Minibinder substitutions against an Akkermansia Fe-S metabolism associated domain protein

Target sequence: MTADFEGSFEQRGRVLLQELENLPGEEALYGFLIRQGNVLVPLAEEWKTDVQLLQGCQYRVWLHLELKDGVVQIHADSDSLISRGLMTLWVRLFSGLTPGEVMAADESLLHRSVLSTWLVPSRSNALGNMASRIKLGVLKLRKGA

Starting minibinder, 63 residues: SADALTPEEKDFPRWLIGVRYVGNPEVAKRVIAEIAELDPDMGAEVKELNKQKQAELKAARGQ

A model of the two together, with the target as the first chain:
């Protein structure tokens, strides 16, 4: 999905945190994550390579970043429905920001939500790892621009 | 572009290796390689940082 989202990281974060706070429990959270992942445009197969595969994730997660007109475009996929959902949350928060805005963003925002309460430790770690890998990818874009 | 990383940009790879992946040596090794591809000098620095952190963890667990 090459999505352009409106607002700063903080403004997008407030919207997402409100959506999460409205979830009545753990089962609703997993349903929400699956629905989030369903709107993620699948990554074309030629981009699902070992080079694009994230290290540090329990499931296969692919990440491909572009710098277009000074902003970061995030493309991602996973062979796990929950991982697709978790990655989609980061796409909503980061895509369309400048590299500087991405690097300055406080990714602990999602760990201050019900995600930290209801995700098992391996999923919570994967959530943080995804943000870290997006930031590393943004540094690579800056050097390659 | 061959632009060097700024001091602020170097803080993130250091945190990534010295904190985030300190408990996961296999992942740290692979991420160090990615950092080295981006910036060889930073890759060497965080590789040494990783060795230091692993030694500190070993010493702490041995006490």
């Amino acid at each position: 999905m090459t999505a352009d989202f409106e607002g700063s990281f903080e403004q997008r974060g407030r919207v997402l945190l409100q959506e999460l706070e409205n979830l009545p429990g753990e089962e609703a959270l997993y349903g929400f994550l699956i629905r989030q992942g369903n709107v993620l445009v699948p990554l074309a197969e030629e981009w699902k390579t070992d080079v694009q595969l994230l290290q540090g994730c329990q499931y296969r997660v692919w990440l491909h970043l572009e710098l277009k007109d000074g902003v970061v475009q995030i493309h991602a996929d996973s062979d796990s429905l929950i991982s697709r959902g978790l990655m989609t949350l980061w796409v909503r928060l980061f895509s369309g920001l400048t590299p500087g805005e991405v690097m300055a963003a406080d990714e602990s925002l999602l760990h201050r939500s019900v995600l930290s309460t209801w995700l098992v430790p391996s999923r919570s770690n994967a959530l943080g790892n995804m943000a870290s890998r997006i930031k590393l990818g943004v540094l690579k874009l800056r050097k390659g621009a | 572009s061959a632009d060097a990383l700024t001091p602020e940009e170097k803080d993130f790879p250091r945190w990534l290796i010295g904190v985030r992946y300190v408990g996961n040596p296999e992942v740290a090794k692979r991420v160090i390689a990615e950092i080295a591809e981006l910036d060889p000098d930073m890759g060497a620095e965080v590789k040494e940082l990783n060795k230091q952190k692993q030694a500190e963890l070993k010493a702490a667990r041995g006490q």

The site lay on the Fe-S metabolism associated domain protein of an unclassified Akkermansia. It was mostly helical, with Met103, Leu136 and Leu139 set among Asn125, Asn129, Ser132 and the basic Arg133, Lys135, Lys140, Arg142 and Lys143, plus a loop bearing Gln55. The binder met it with its N-terminal loop and first two helices. All residues mentioned from position 55 upward are the target's, and lower numbers are the binder's. Every structure and binding outcome here was computed, and nothing was measured. Each variant was made from the baseline, the best design up to that point.

With L5F+E9D+L16A+Y21R introduced, predicted affinity fell sharply. No reliable pose emerged. Binder Leu5 had rested on Lys143, Glu9 had formed a salt bridge with Arg142, Leu16 had lain against Leu136, and Tyr21 had hydrogen-bonded to Asn129. Shortened side chains and added positive charge near a basic surface may each have hurt.

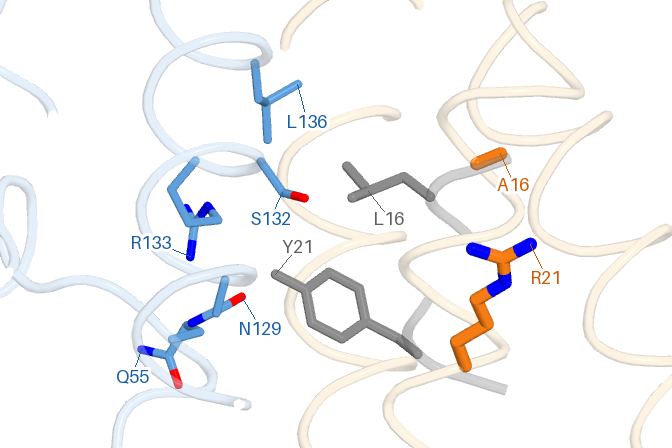
Y21R and L16A overlaid on the earlier pose, with old side chains gray, new ones orange, and target residues including Asn129 and Leu136 blue. Only one of the repeated predictions is pictured each time, with dashes for its possible hydrogen bonds; only those that persist from model to model count as bonds in the text.

Carrying D3F+E9P+I35V+D39Y, the binder formed a far weaker modelled interaction than the baseline. Its placement was uncertain. Asp3 had made a backbone hydrogen bond to Lys143, while Ile35 only grazed Leu136 and Asp39 had no lasting contact. Proline removed the charge that Glu9 offered Arg142 and may have disturbed helix 1.

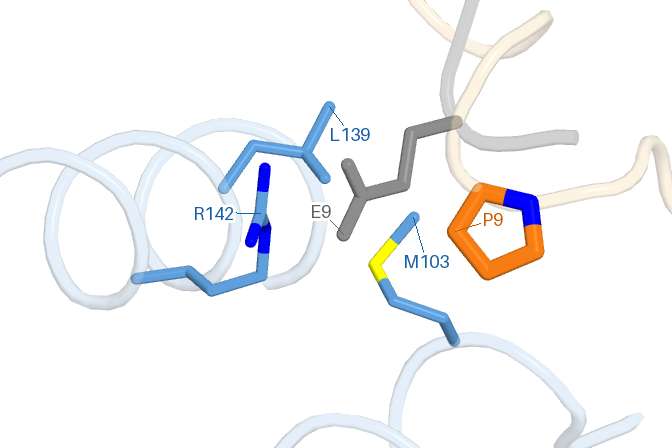
E9P overlaid on the earlier pose, with target Met103, Leu139 and Arg142.

With D3N engineered in, the target was predicted to find the binder a tighter partner. This loop position lost its backbone hydrogen bond to Lys143, and Glu9 stopped packing against Arg142 but kept the salt bridge. These losses did not explain the gain. D3N joined the baseline.

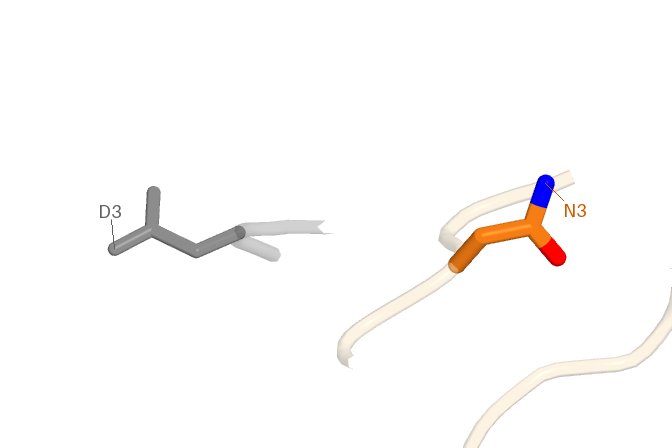
D3N, with the old binder overlaid on the new pose.

For L5F+F12G+E34D+I35V, computed binding deteriorated greatly. The model settled on no dependable arrangement. In the baseline, Phe12 of helix 1 covered Met103, Ser132, Lys135 and Leu136, and Glu34 of helix 2 paired with Arg133 and Lys140. Glycine removed the ring and aspartate shortened the acid's reach, either of which could have been costly.

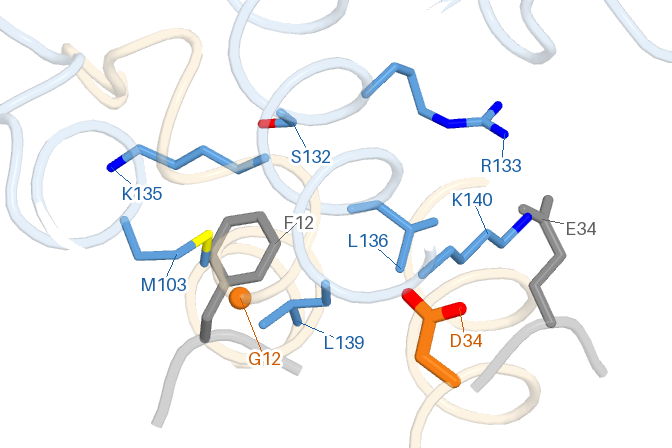
F12G and E34D overlaid on the earlier pose, with target residues including Met103, Arg133 and Lys140.

The I32V substitution worsened predicted binding. Neither side chain at this helix 2 position touched the target consistently, so the contacts offered no explanation.

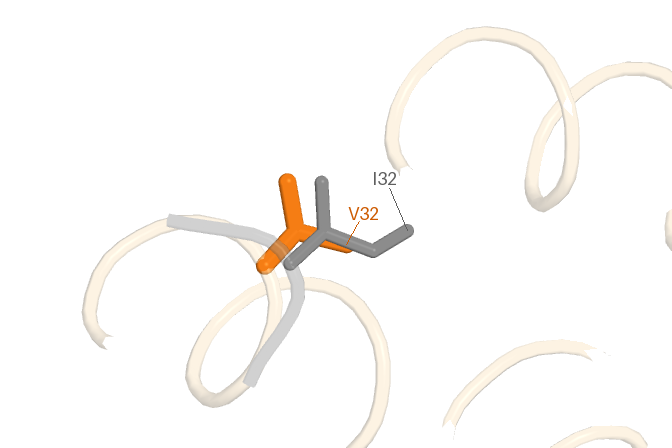
I32V, with no target residue near enough to draw.

Engineered into the baseline, E9Y+F12S+Y21W+E37D greatly loosened modelled binding. No trustworthy complex resulted. The variant gave up Glu9's charge and Phe12's ring, put a bulkier residue where Tyr21 met Asn129, and shortened Glu37, whose backbone had bonded to Lys143. Their effects could not be separated.

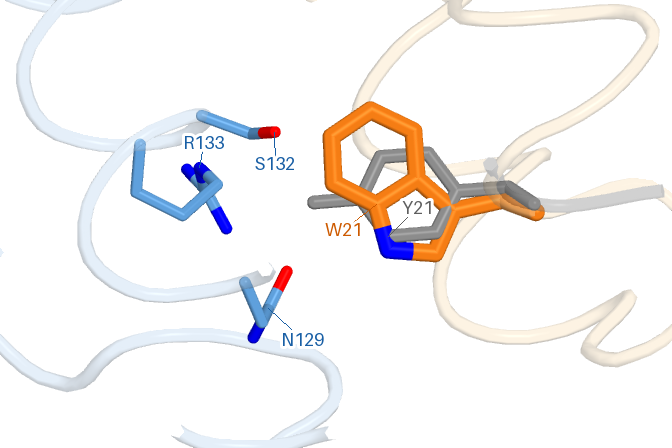
Y21W overlaid on the earlier pose, with target Asn129, Ser132 and Arg133.

With F12Y+L16Q+E34D+E37I introduced, expected affinity dropped steeply. The binder could not be placed reliably. Tyrosine added a hydroxyl to the ring that lay against Met103, and the acid facing Arg133 and Lys140 was again shortened. Both were plausible causes, while Leu16 only brushed Ser132 in this baseline.

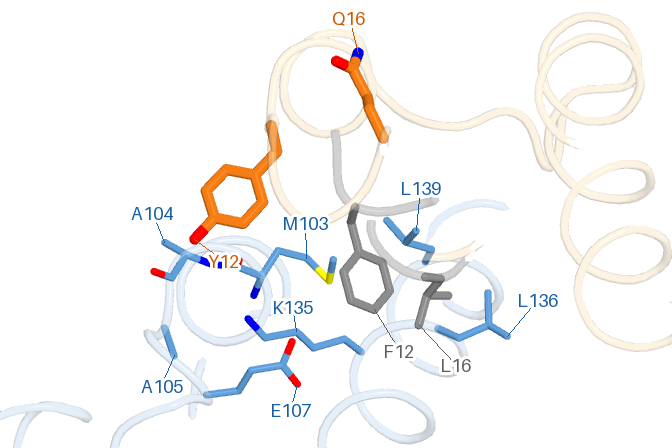
F12Y and L16Q overlaid on the earlier pose, with target residues including Met103, Lys135 and Leu136.

Carrying L16Q+R20Q+E34Q+I35D, the binder made a much weaker predicted interaction. Its position was unresolved. Arg20 had hydrogen-bonded to Asn125 and Ser132 while lying across Gly128 and Asn129, a span that glutamine may have been too short to cover. Gln34 could form no salt bridge, and Asp35 put a charge near the hydrophobic Leu136.

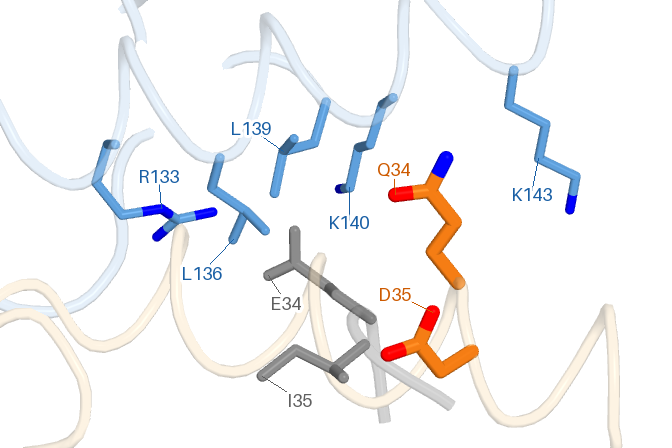
I35D and E34Q overlaid on the earlier pose, with target residues including Arg133, Leu136 and Lys140.

Given T6E+F12E+Y21Q+V27H, the binder was modelled as a far looser partner. No credible pose was found. Thr6 had made no stable contact, but Tyr21 had met Asn129 and Val27 had sat against Gln55 and Gly56. An acid probably replaced Phe12 poorly beside Met103 and Leu136, despite the nearby Lys135.

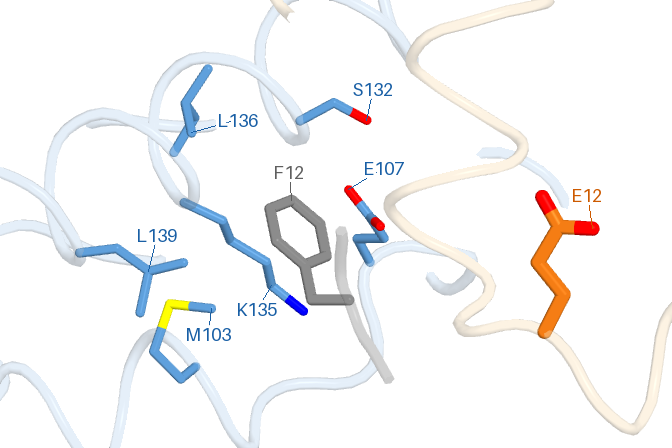
F12E overlaid on the earlier pose, with target residues including Met103, Lys135 and Leu136.

For P13L+Y21F+R30Q+I32V, predicted binding improved. Leu13 reached Leu139, which Pro13 had not steadily touched in the baseline. Phe21 and Gln30 still lay against Asn129 and Gln55, respectively, but without the earlier hydrogen bonds, and Val32 stayed off the target. Phe12 lost contact with Leu136, as did Val27 with Gly56.

Leucine may have helped by adding hydrophobic contact and suiting a helix better than proline, but no variant isolated it. I32V had been unfavorable alone. All four substitutions were carried into the baseline.

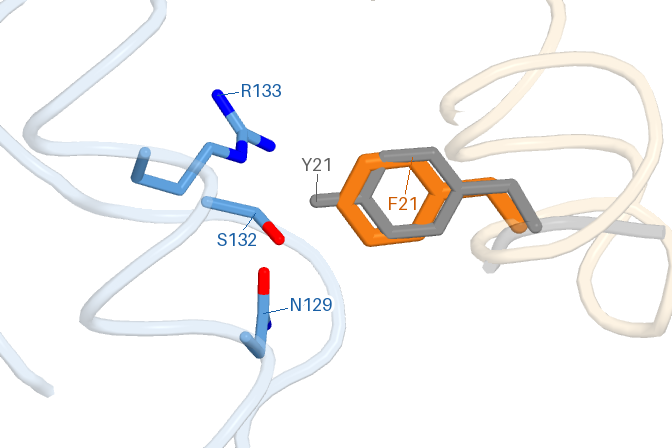
Y21F, with target Asn129, Ser132 and Arg133.

Under K47A, computed binding held about level. This helix 3 position had no lasting target contact before or after, and the baseline kept its lysine.

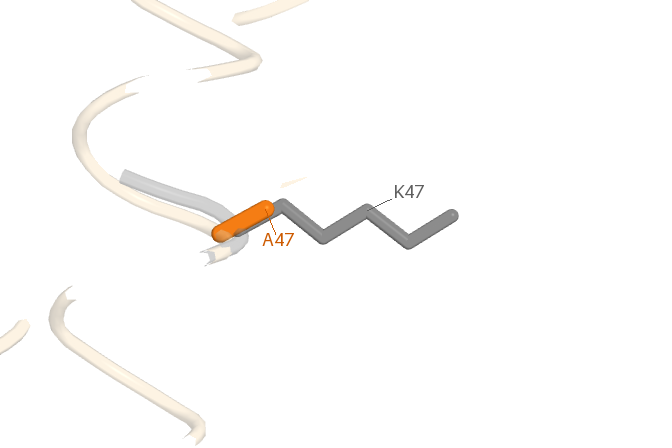
K47A, with no target residue in range.

Engineered into the baseline, V22A roughly preserved predicted binding. Neither valine nor alanine in this loop engaged the target steadily, and the substitution was not kept.

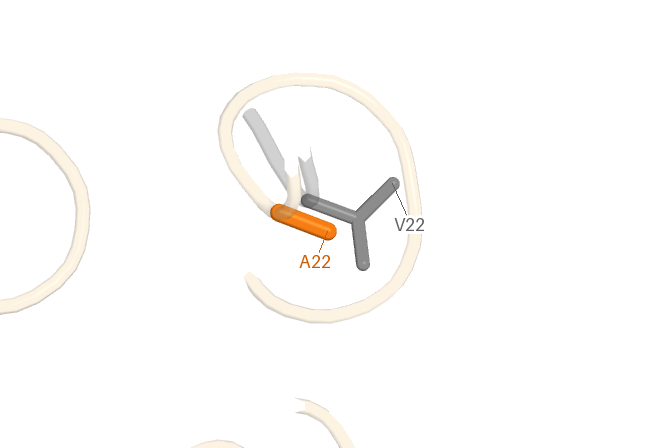
V22A, with no target residue close enough to show.

With L5I+E9D+R20Y+V27A introduced, modelled affinity fell a long way. No convincing pose remained. Leu5 had touched Leu139, Glu9 had paired with Arg142, and Val27 had met Gln55. Tyrosine was unlikely to reproduce Arg20's hydrogen bonding to Asn125, including its backbone, though any of the changes could have contributed.

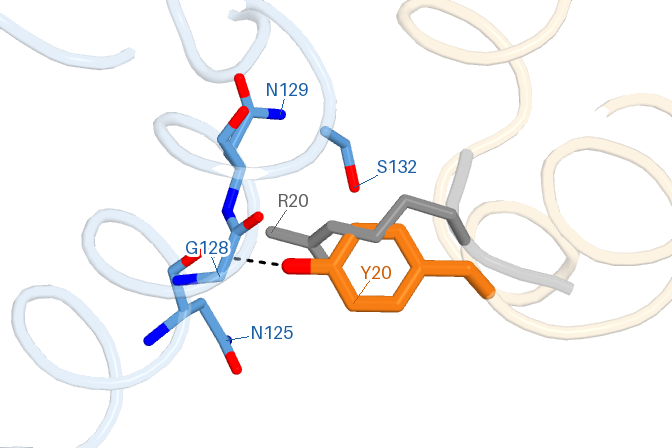
R20Y, with target Asn125, Gly128, Asn129 and Ser132.

Carrying E9F+L16A+V27R+E34L, the binder formed a far weaker computed interaction. It adopted a different pose, with Phe9 on the Met103, Ser132 and Lys135 patch that Phe12 had occupied. Ala16 no longer reached Leu136, Arg27 left Gln55 and came near the like-charged Lys140, and Leu34 lay against Leu139 and Lys140. The added hydrophobic contacts apparently did not offset the repulsion and the lost salt bridges of Glu9 and Glu34.

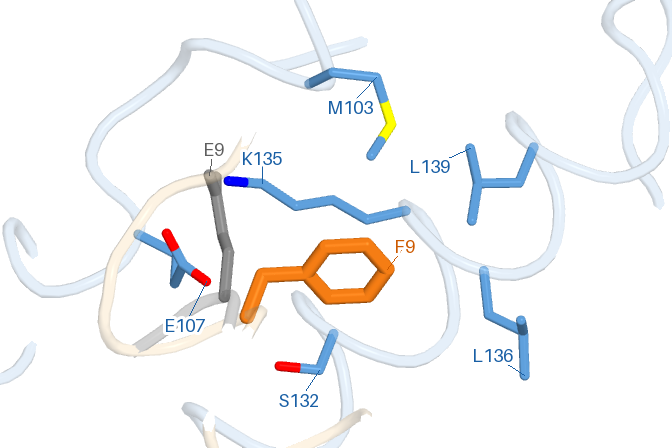
E9F, with the old binder overlaid on the new pose and target residues including Met103, Ser132 and Lys135.

With E26A engineered in, the target was expected to find the binder an essentially unchanged partner. Glu26 in helix 2 had made no regular contact. Ala26 just grazed Gln55, and Asn3 came to rest on Lys143. The baseline stayed as it was.

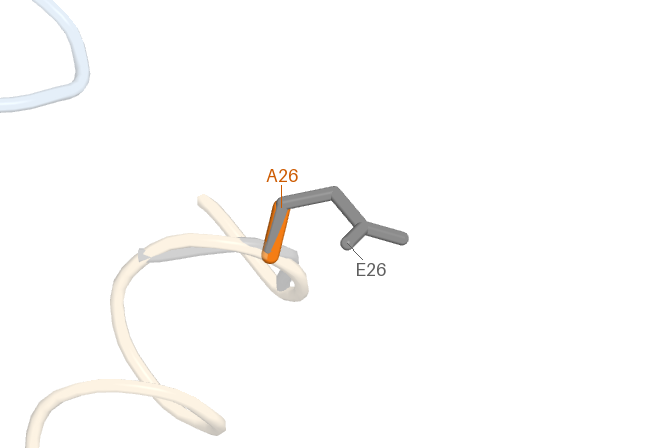
E26A, with no target residue near enough to appear.

For A4V+L13A+I35M+L38I, predicted binding deteriorated greatly. Ala13 lost the contact with Leu139. Ile38 kept Leu139 and the backbone bond to Lys143, but packed against Lys140 in place of Lys143. Val4 and Met35 remained marginal, while binder Ala2 gained a backbone hydrogen bond to Arg142 and Val31 reached Leu136. The result fitted a role for Leu13 without proving one.

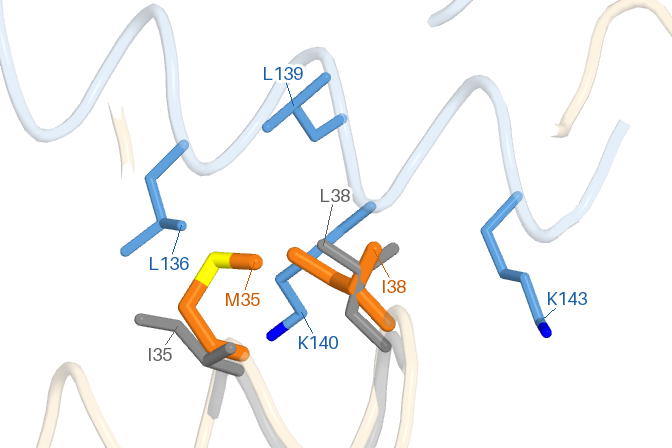
L38I and I35M, with target Leu136, Leu139, Lys140 and Lys143.

The best design overall carried D3N+P13L+Y21F+R30Q+I32V. It had a confidently modelled interface and was predicted to bind far better than the start.

Final sequence: SANALTPEEKDFLRWLIGVRFVGNPEVAKQVVAEIAELDPDMGAEVKELNKQKQAELKAARGQ

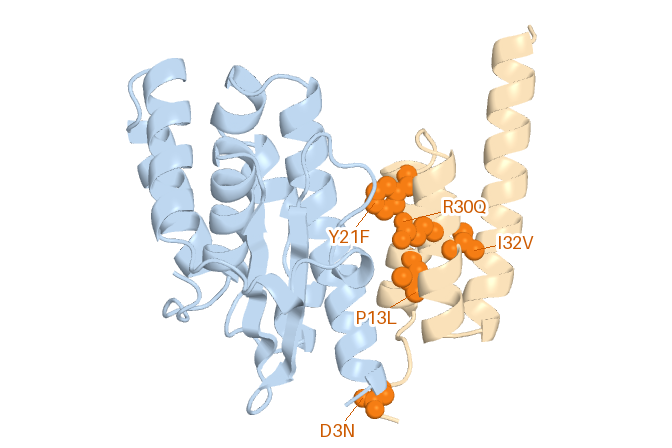
The final complex, with the target pale blue, the binder pale orange and the side chains differing from the start as orange spheres.

The predictions favored hydrophobic side chains flanked by long charged ones. Binder Phe12 covered Met103, Ser132, Lys135 and Leu139, leucines at 5, 13 and 38 gathered around Leu139, and Leu16 met Leu136. Glu9 paired with Arg142, Glu34 with Arg133 and Lys140, and Arg20 hydrogen-bonded to Asn125. At the edges, neutral Asn3 was preferred to aspartate, and packing appeared sufficient for Phe21 at Asn129 and for Val27 and Gln30 at Gln55. Positions 22, 26 and 47 each tolerated alanine.

The predictions argued against replacing Phe12 or Arg20, shortening or neutralizing Glu9 or Glu34, trimming Leu13 or Leu16, and bringing positive charge near Lys140. Those cautions came from combined substitutions, so the cost of each alone remained unknown.